Researcher: The target is immunity protein Imm1 from Actinosynnema, or possibly one domain of it: MEWNLRTRCCAVHSAVAVVTHVGVNVTELVAWYYPGQTVDVELRGPQDVDGVLDDLVRRGEPVAAQLFDRDDPAGPLLTVGVDGPRGRGALCHVDGGEVWIGEGTGGPVRYLMIGLDWDFPANAELPLAVVRAAVHEYARGGGQRPGGLRWRLDRPPRPEVT

The starting minibinder is: RRPKIFHIEVDPEDLPIDEDELGFLRRHRAGSIPFEKDGEEIAARVFVAAKRESDDGLRFDILIIGVPEELVDDALEAVRENLDDLARLVFRYR

Structure prediction before any mutation:
Amino acid sequence: MEWNLRTRCCAVHSAVAVVTHVGVNVTELVAWYYPGQTVDVELRGPQDVDGVLDDLVRRGEPVAAQLFDRDDPAGPLLTVGVDGPRGRGALCHVDGGEVWIGEGTGGPVRYLMIGLDWDFPANAELPLAVVRAAVHEYARGGGQRPGGLRWRLDRPPRPEVT
Amino acid sequence: RRPKIFHIEVDPEDLPIDEDELGFLRRHRAGSIPFEKDGEEIAARVFVAAKRESDDGLRFDILIIGVPEELVDDALEAVRENLDDLARLVFRYR
Repeated sequence: MEWNLRTRCCAVHSAVAVVTHVGVNVTELVAWYYPGQTVDVELRGPQDVDGVLDDLVRRGEPVAAQLFDRDDPAGPLLTVGVDGPRGRGALCHVDGGEVWIGEGTGGPVRYLMIGLDWDFPANAELPLAVVRAAVHEYARGGGQRPGGLRWRLDRPPRPEVT
Repeated sequence: RRPKIFHIEVDPEDLPIDEDELGFLRRHRAGSIPFEKDGEEIAARVFVAAKRESDDGLRFDILIIGVPEELVDDALEAVRENLDDLARLVFRYR
């Protein structure tokens, strides 16, 4: 069992999924978002963030990007959905095993993320201006969940039990 | 370090998850899977989308990012060997 997830992953799950309190070097934040991409797209400043978002808008269909620290693959992750023609998007922030969905409107939506369908539940669709502001804040904050919108914790439907 | 996408179909008997678990898994799609190479533990950032195909099984569409090209096959094997545990990772809240 090279992968002892149940036992070591309960302890390692905390280490893998929750270890984000170590200082984060924002200069290592990268975006992955297009099928032919072979190198990190570095997010060193606001121009890089706008460049990625503008590129997503220009795709002309609902697409998503993954933004994370390349040197901390267990650290915070922001998934950024953009539907350029409709001026809408969606946000999902994962840190420490907690999945947060930006509170928006509408029914379920689907984005294409590097050839992978990526679904958001109902009430997740946001104005693109809100998405853009949030991504800038995420990049400035070194991966912390942006504060300029409301979020909901997305939990498994399973009741606990006993 | 090119993104690699592959598709895994699994007989429901081999991965017994219920519809509520499947619905949640389709919404939560990121994790890190450790695997070992030359005595060192490496973590792949893995993005998983799951859905139930028509009548015959589950499909996992898997994207692997951040793994050197020479290690992609090792990372894929780790995903395949641990797919049940990967699915359970998102249900740890019981």

Modeller: All structures here are models, and the effects on binding are estimates that no experiment has tested.

Researcher: What happens with Asp18Asn, Asp61Arg, Glu81Pro and Leu86Tyr in the binder?

Modeller: Computed binding stays about level, so the starting design remains the baseline. Arg61 rests against target Leu116 as the aspartate did, while Tyr86 gives up leucine's contact with target Trp3. Positions 18 and 81 stay off the interface. The binder shifts and its Glu19 gains a salt bridge to target Arg110, so gains and losses may cancel.

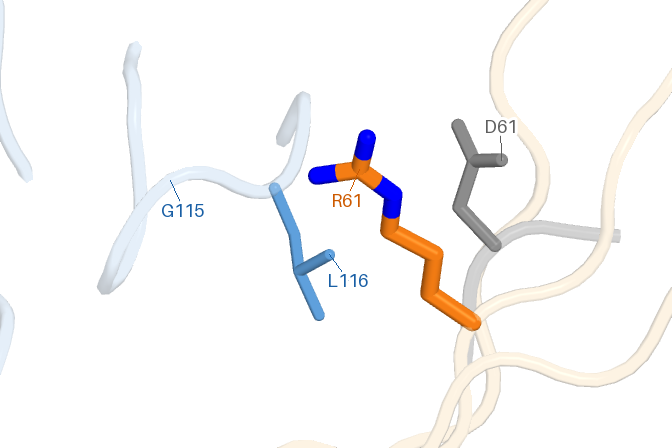
Asp61Arg beside target Gly115 and Leu116, with the old side chain gray, the new one orange and target residues blue. Throughout, dashed lines are the polar contacts of just the one model drawn; the discussion ignores those that don't recur across predictions.

Researcher: And Asp20Leu, Phe35Tyr, Arg45Asp and Leu89Gln?

Modeller: That variant is strongly disfavored by the calculation, with no reliable placement on the target. In the baseline, binder Arg45 lies against target Phe68 and Pro73 and hydrogen-bonds to the Pro73 backbone. Aspartate is short and cannot donate that bond, making it a plausible culprit, though the other replacements may contribute.

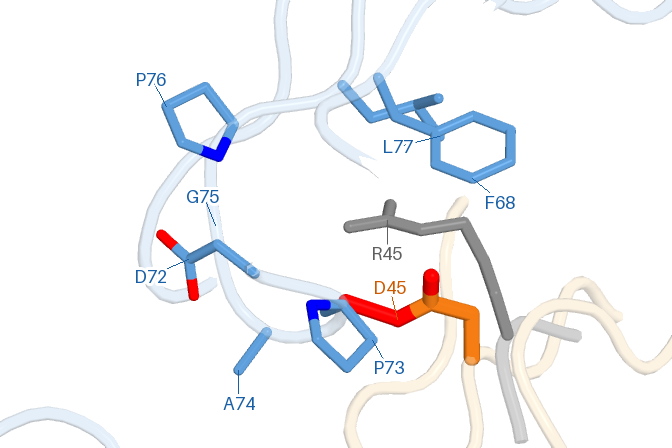
Arg45Asp with target Phe68 and the stretch from Asp72 to Leu77.

Researcher: What about Phe24Tyr, Asp85Met, Leu86Val and Leu89Gln?

Modeller: Predicted binding hardly moves, and the baseline stays. Binder Tyr24 keeps an aromatic ring against target Asp154 through Pro157. The binder's helix loses contact with target Trp3 and His13 at no apparent net cost, suggesting those contacts add little. Leu89Gln is tolerated here, so it probably doesn't explain the previous result alone.

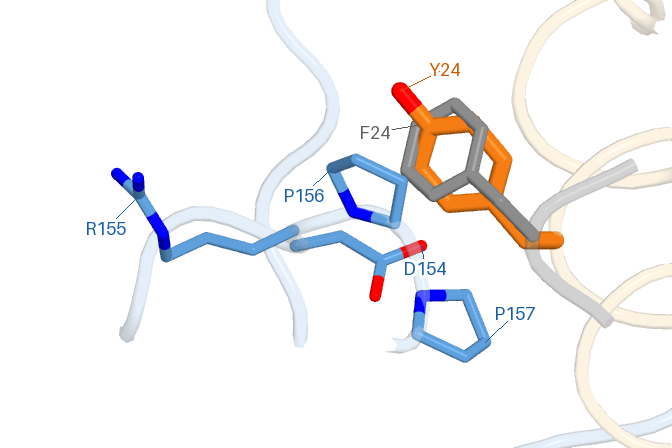
Phe24Tyr against target Asp154, Arg155, Pro156 and Pro157.

Researcher: How does the variant with Asp20Glu, Phe24Val, Ala30Gly and Leu63Tyr fare?

Modeller: It is a far poorer predicted binder, and no dependable complex emerges. Binder Leu63 sits against hydrophobic target Met113 and Ile114, where tyrosine may be too bulky. Valine also removes the ring at binder position 24, and glycine could loosen the strand at 30. These effects can't be separated.

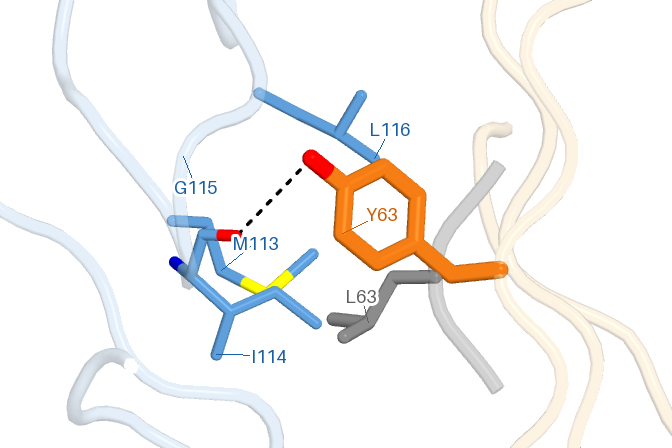
Leu63Tyr near target Met113, Ile114, Gly115 and Leu116.

Researcher: Suppose the binder takes Asp85Arg and Arg92Ser.

Modeller: The calculation shows no clear preference, leaving the baseline in place. Binder Asp85 only grazes target Trp3, and Arg85 has no lasting contact. Neither does position 92, before or after. Charge seems to matter little at these peripheral sites in this arrangement.

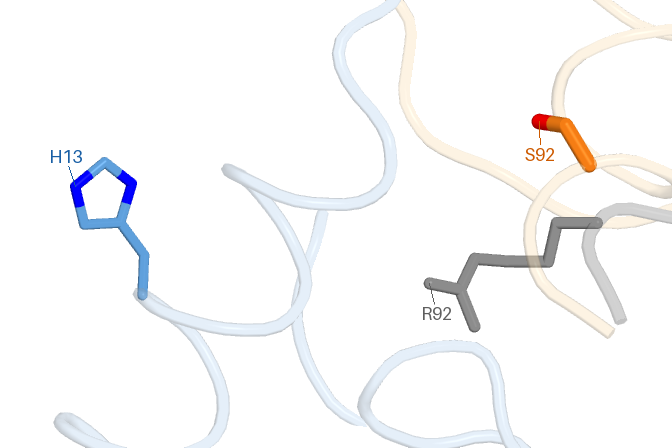
Arg92Ser with target His13.

Researcher: What do Arg2Phe, Glu21Asp, Val48His and Ile65Arg do?

Modeller: Computed binding drops sharply, and the binder finds no convincing position. Its Ile65 had covered target Trp32, so arginine could force a charge into a hydrophobic contact. Binder Arg2, which lay against target Thr38, also goes, and His48 might disturb the binder's fold. The cause remains uncertain.

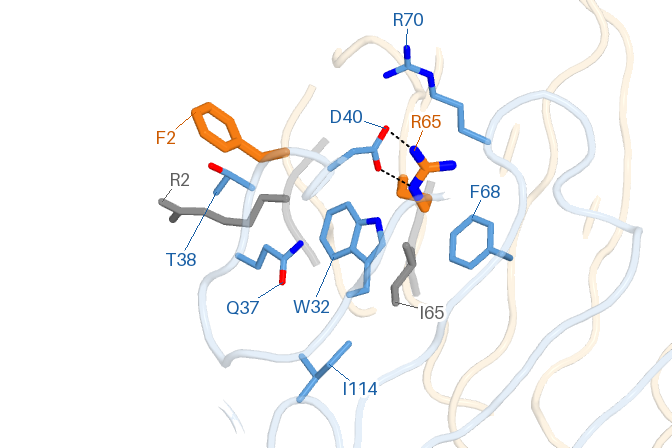
Ile65Arg and Arg2Phe among target residues including Trp32, Thr38 and Phe68.

Researcher: And Arg1Met with His28Asn?

Modeller: This variant outperforms the baseline in silico and takes its place. Binder His28 touched target Val99, whereas Asn28 lies against target Trp118 and hydrogen-bonds to the Asp119 backbone. A small amide is well suited to pairing with exposed backbone. Binder Met1 forfeits arginine's salt bridge to target Asp40 and only brushes Trp32 and Thr38. Asn28 therefore looks the likelier source of the gain, though it isn't tested alone.

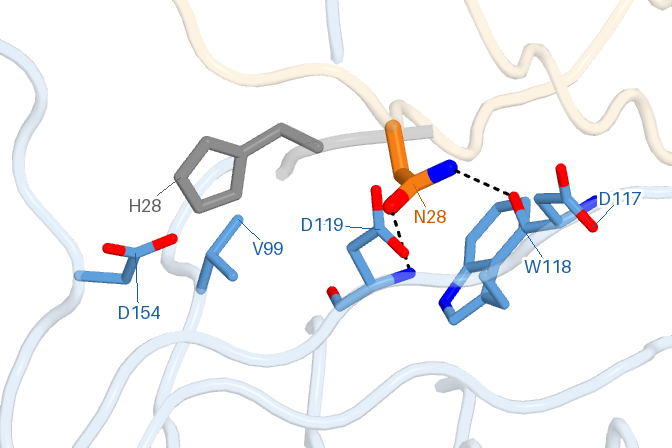
His28Asn with target Val99, Asp117, Trp118, Asp119 and Asp154.

Researcher: What comes of adding Pro16Asp, Arg29Tyr, Ala49Ser and Ile65Leu?

Modeller: Together they are predicted to strengthen binding greatly, and this becomes the baseline. Binder Ser49 keeps alanine's contact with target Leu116 and adds a hydrogen bond to the Asp117 backbone. Binder Leu65 reaches target Phe68 as well as Trp32. Binder Tyr29 settles against target Leu5, whereas arginine only skimmed Trp118, and position 16 stays off the interface. As the complex adjusts, binder Arg45 also bonds to the backbone of target Asp72. Closer hydrophobic packing and added hydrogen bonds probably share the credit.

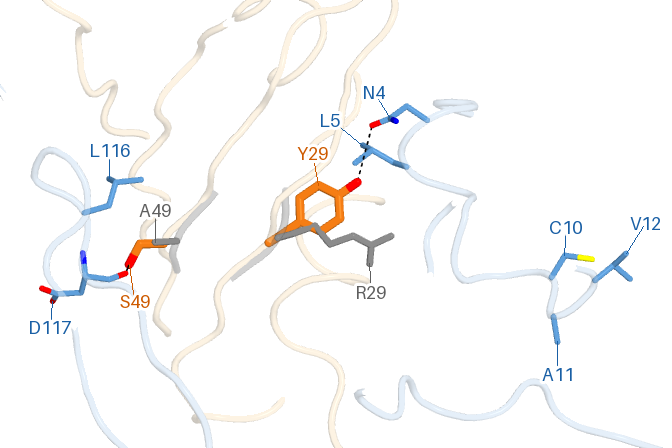
Arg29Tyr and Ala49Ser with target residues including Leu5, Leu116 and Asp117.

Researcher: How about Arg27Gly, Phe47Tyr, Leu86Val and Arg92Thr?

Modeller: Computed binding goes down, so they are dropped. Binder Phe47 nestles among target Gln66, Leu77, Met113 and Trp118. Tyrosine loses Leu77, perhaps because its hydroxyl fits that largely nonpolar pocket poorly. Binder Val86 loses target Leu5, and Gly27 makes only faint contacts. Thr92 removes a positive charge near target Arg8 but also loses Pro157, and any relief from repulsion is apparently outweighed.

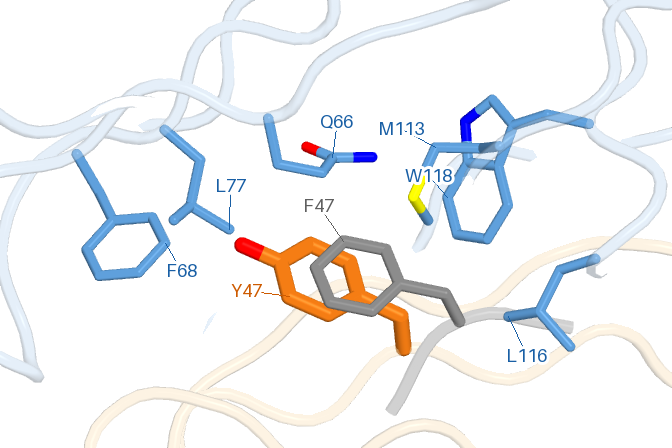
Phe47Tyr among target Gln66, Phe68, Leu77, Met113, Leu116 and Trp118.

Researcher: What is the effect of Asn28Ser and Phe47His?

Modeller: The pair is heavily disfavored by the calculation. In the baseline, binder Asn28 bonds to the backbone of both target Asp117 and Asp119, but the shorter serine keeps only Asp119. Binder His47 gains a hydrogen bond to target Gln66 yet loses Leu77, as tyrosine did. A new polar contact seems poor compensation for what the pair gives up.

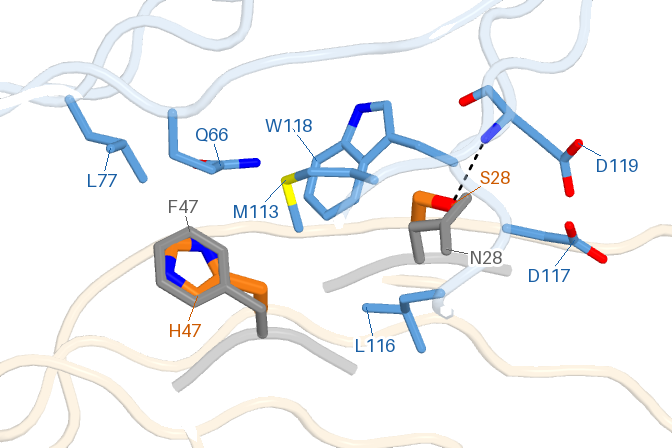
Phe47His and Asn28Ser with target residues including Gln66, Leu77, Asp117 and Asp119.

Researcher: And Arg2Lys, Asn28Gln, Ser49Asn and Leu63Phe?

Modeller: The variant underperforms badly in silico. Binder Gln28 retains an amide but loses the bond to target Asp117, suggesting that length matters. Binder Phe63 keeps target Ile114 while losing Met113 and Leu116. Asn49 preserves serine's contacts, and binder position 2 is marginal either way, so positions 28 and 63 are the stronger suspects.

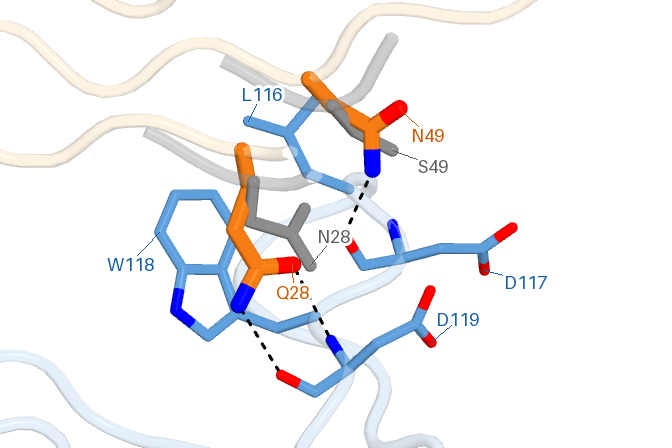
Asn28Gln and Ser49Asn along target Leu116, Asp117, Trp118 and Asp119.

Researcher: What if Leu63Phe comes with just Phe91Tyr?

Modeller: That is a poorer predicted binder than the baseline. Binder position 91 has no persistent target contact, which points toward Phe63. Its ring picks up target Trp32 but again loses Met113 and Leu116, and binder Pro3 comes away from target Ile114. Branched leucine appears to fit this patch better than a flat ring.

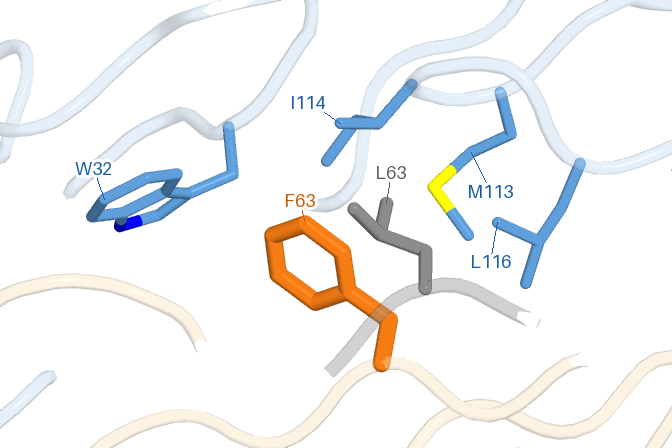
Leu63Phe with target Trp32, Met113, Ile114 and Leu116.

Researcher: How do Phe47Leu and Leu65Lys compare?

Modeller: They are predicted to weaken binding severely. Binder Leu47 is hydrophobic but also misses target Leu77, so shape seems to count alongside polarity. Binder Lys65 still touches target Trp32 and Phe68 and bonds to Gln66, but places a charge beside aromatic surfaces, possibly at a cost in lost hydration. The binder moves, and its Arg45 loses backbone bonds to target Asp72, Gly75 and Pro76.

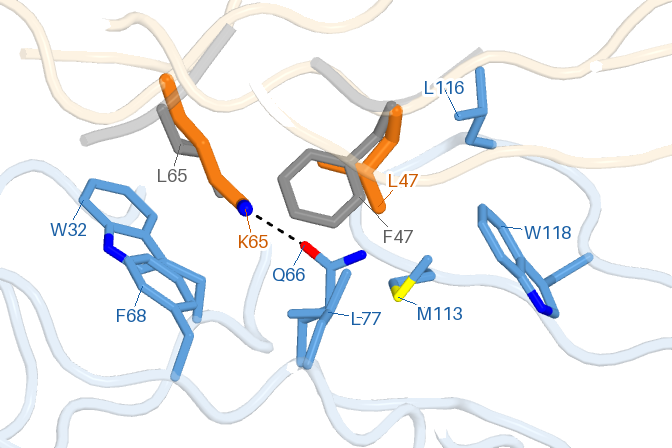
Phe47Leu and Leu65Lys among target residues including Trp32, Gln66, Phe68 and Leu77.

Researcher: What about Pro3Glu, Asn28Lys, Ala78Gly and Leu89Phe?

Modeller: Computed binding falls steeply, with no trustworthy bound arrangement. Glu3 puts a charge where the binder's proline met target Trp32 and Ile114, and Lys28 is unlikely to reproduce asparagine's backbone bonds. Phe89 enlarges a side chain facing target Leu5 and Arg8, while Gly78 may destabilize the binder's helix. Any of these could contribute.

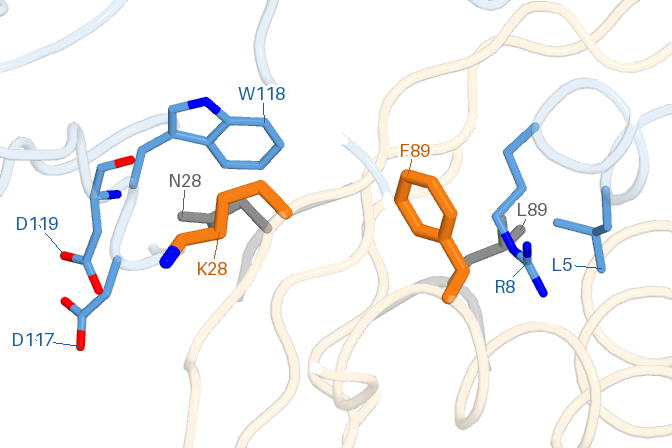
Asn28Lys and Leu89Phe, overlaid on the baseline's pose, with target Leu5, Arg8, Asp117, Trp118 and Asp119.

Researcher: And Arg26Tyr, Asn82Met, Arg88Tyr and Leu89Val?

Modeller: This variant underperforms in silico. Binder Tyr26 removes a like charge near target Arg110 but sacrifices the salt bridge to Asp119. The smaller Val89 leaves target Leu5 and Arg8, and neither Met82 nor Tyr88 makes a lasting contact. The lost salt bridge and packing may both matter.

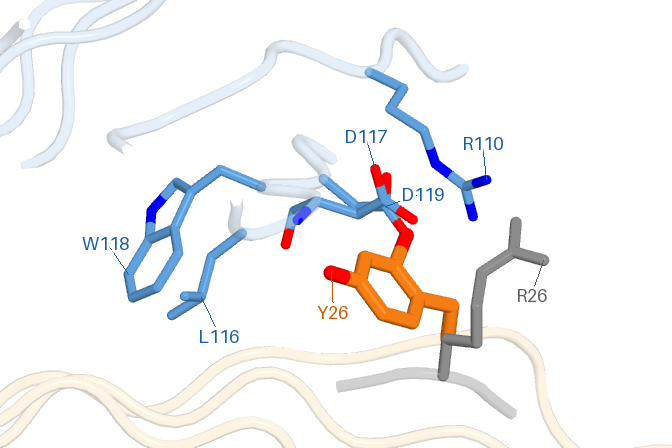
Arg26Tyr near target Arg110 and the stretch from Leu116 to Asp119.

Researcher: Which design comes out best overall?

Modeller: The baseline carrying Arg1Met, Pro16Asp, His28Asn, Arg29Tyr, Ala49Ser and Ile65Leu. It is a far better predicted binder than the start, with a confidently modeled interface: MRPKIFHIEVDPEDLDIDEDELGFLRRNYAGSIPFEKDGEEIAARVFVSAKRESDDGLRFDILILGVPEELVDDALEAVRENLDDLARLVFRYR

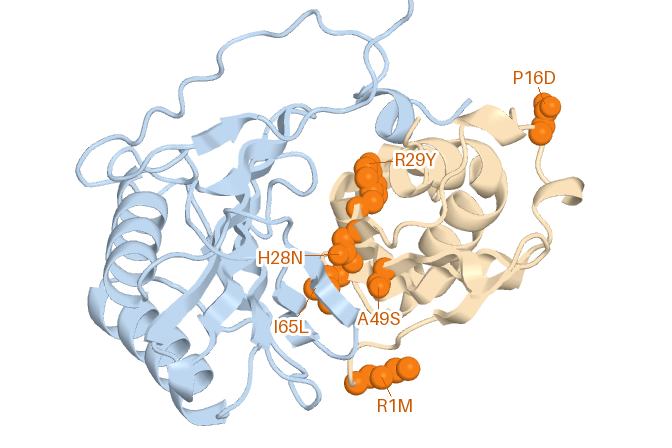
The final complex, with the target pale blue, the binder pale orange and side chains that differ from the start as orange spheres.

Researcher: So what does this target want from a binder?

Modeller: The predictions favor a closely fitted hydrophobic center on the binder's strands. Phe47 fills the pocket formed by target Gln66, Leu77, Met113 and Trp118. Leu63 covers target Met113, Ile114 and Leu116, and Leu65 covers Trp32 and Phe68, with binder Pro3 alongside.

Around that center, they favor hydrogen bonds to the target's backbone: a small polar residue at 49 for Asp117, asparagine at 28 for Asp117 and Asp119, and a long arginine at 45 for the loop from Asp72 to Pro76. At the edge, binder Arg26 pairs with target Asp119, while binder Tyr29, Leu86 and Leu89 gather on target Leu5.

Most replacements come in groups, so these preferences are inferences. The calculations argue against charges at binder positions 3 and 65, aromatic rings at 63, an acid at 45, and trading away Phe47 or Asn28, even for close relatives.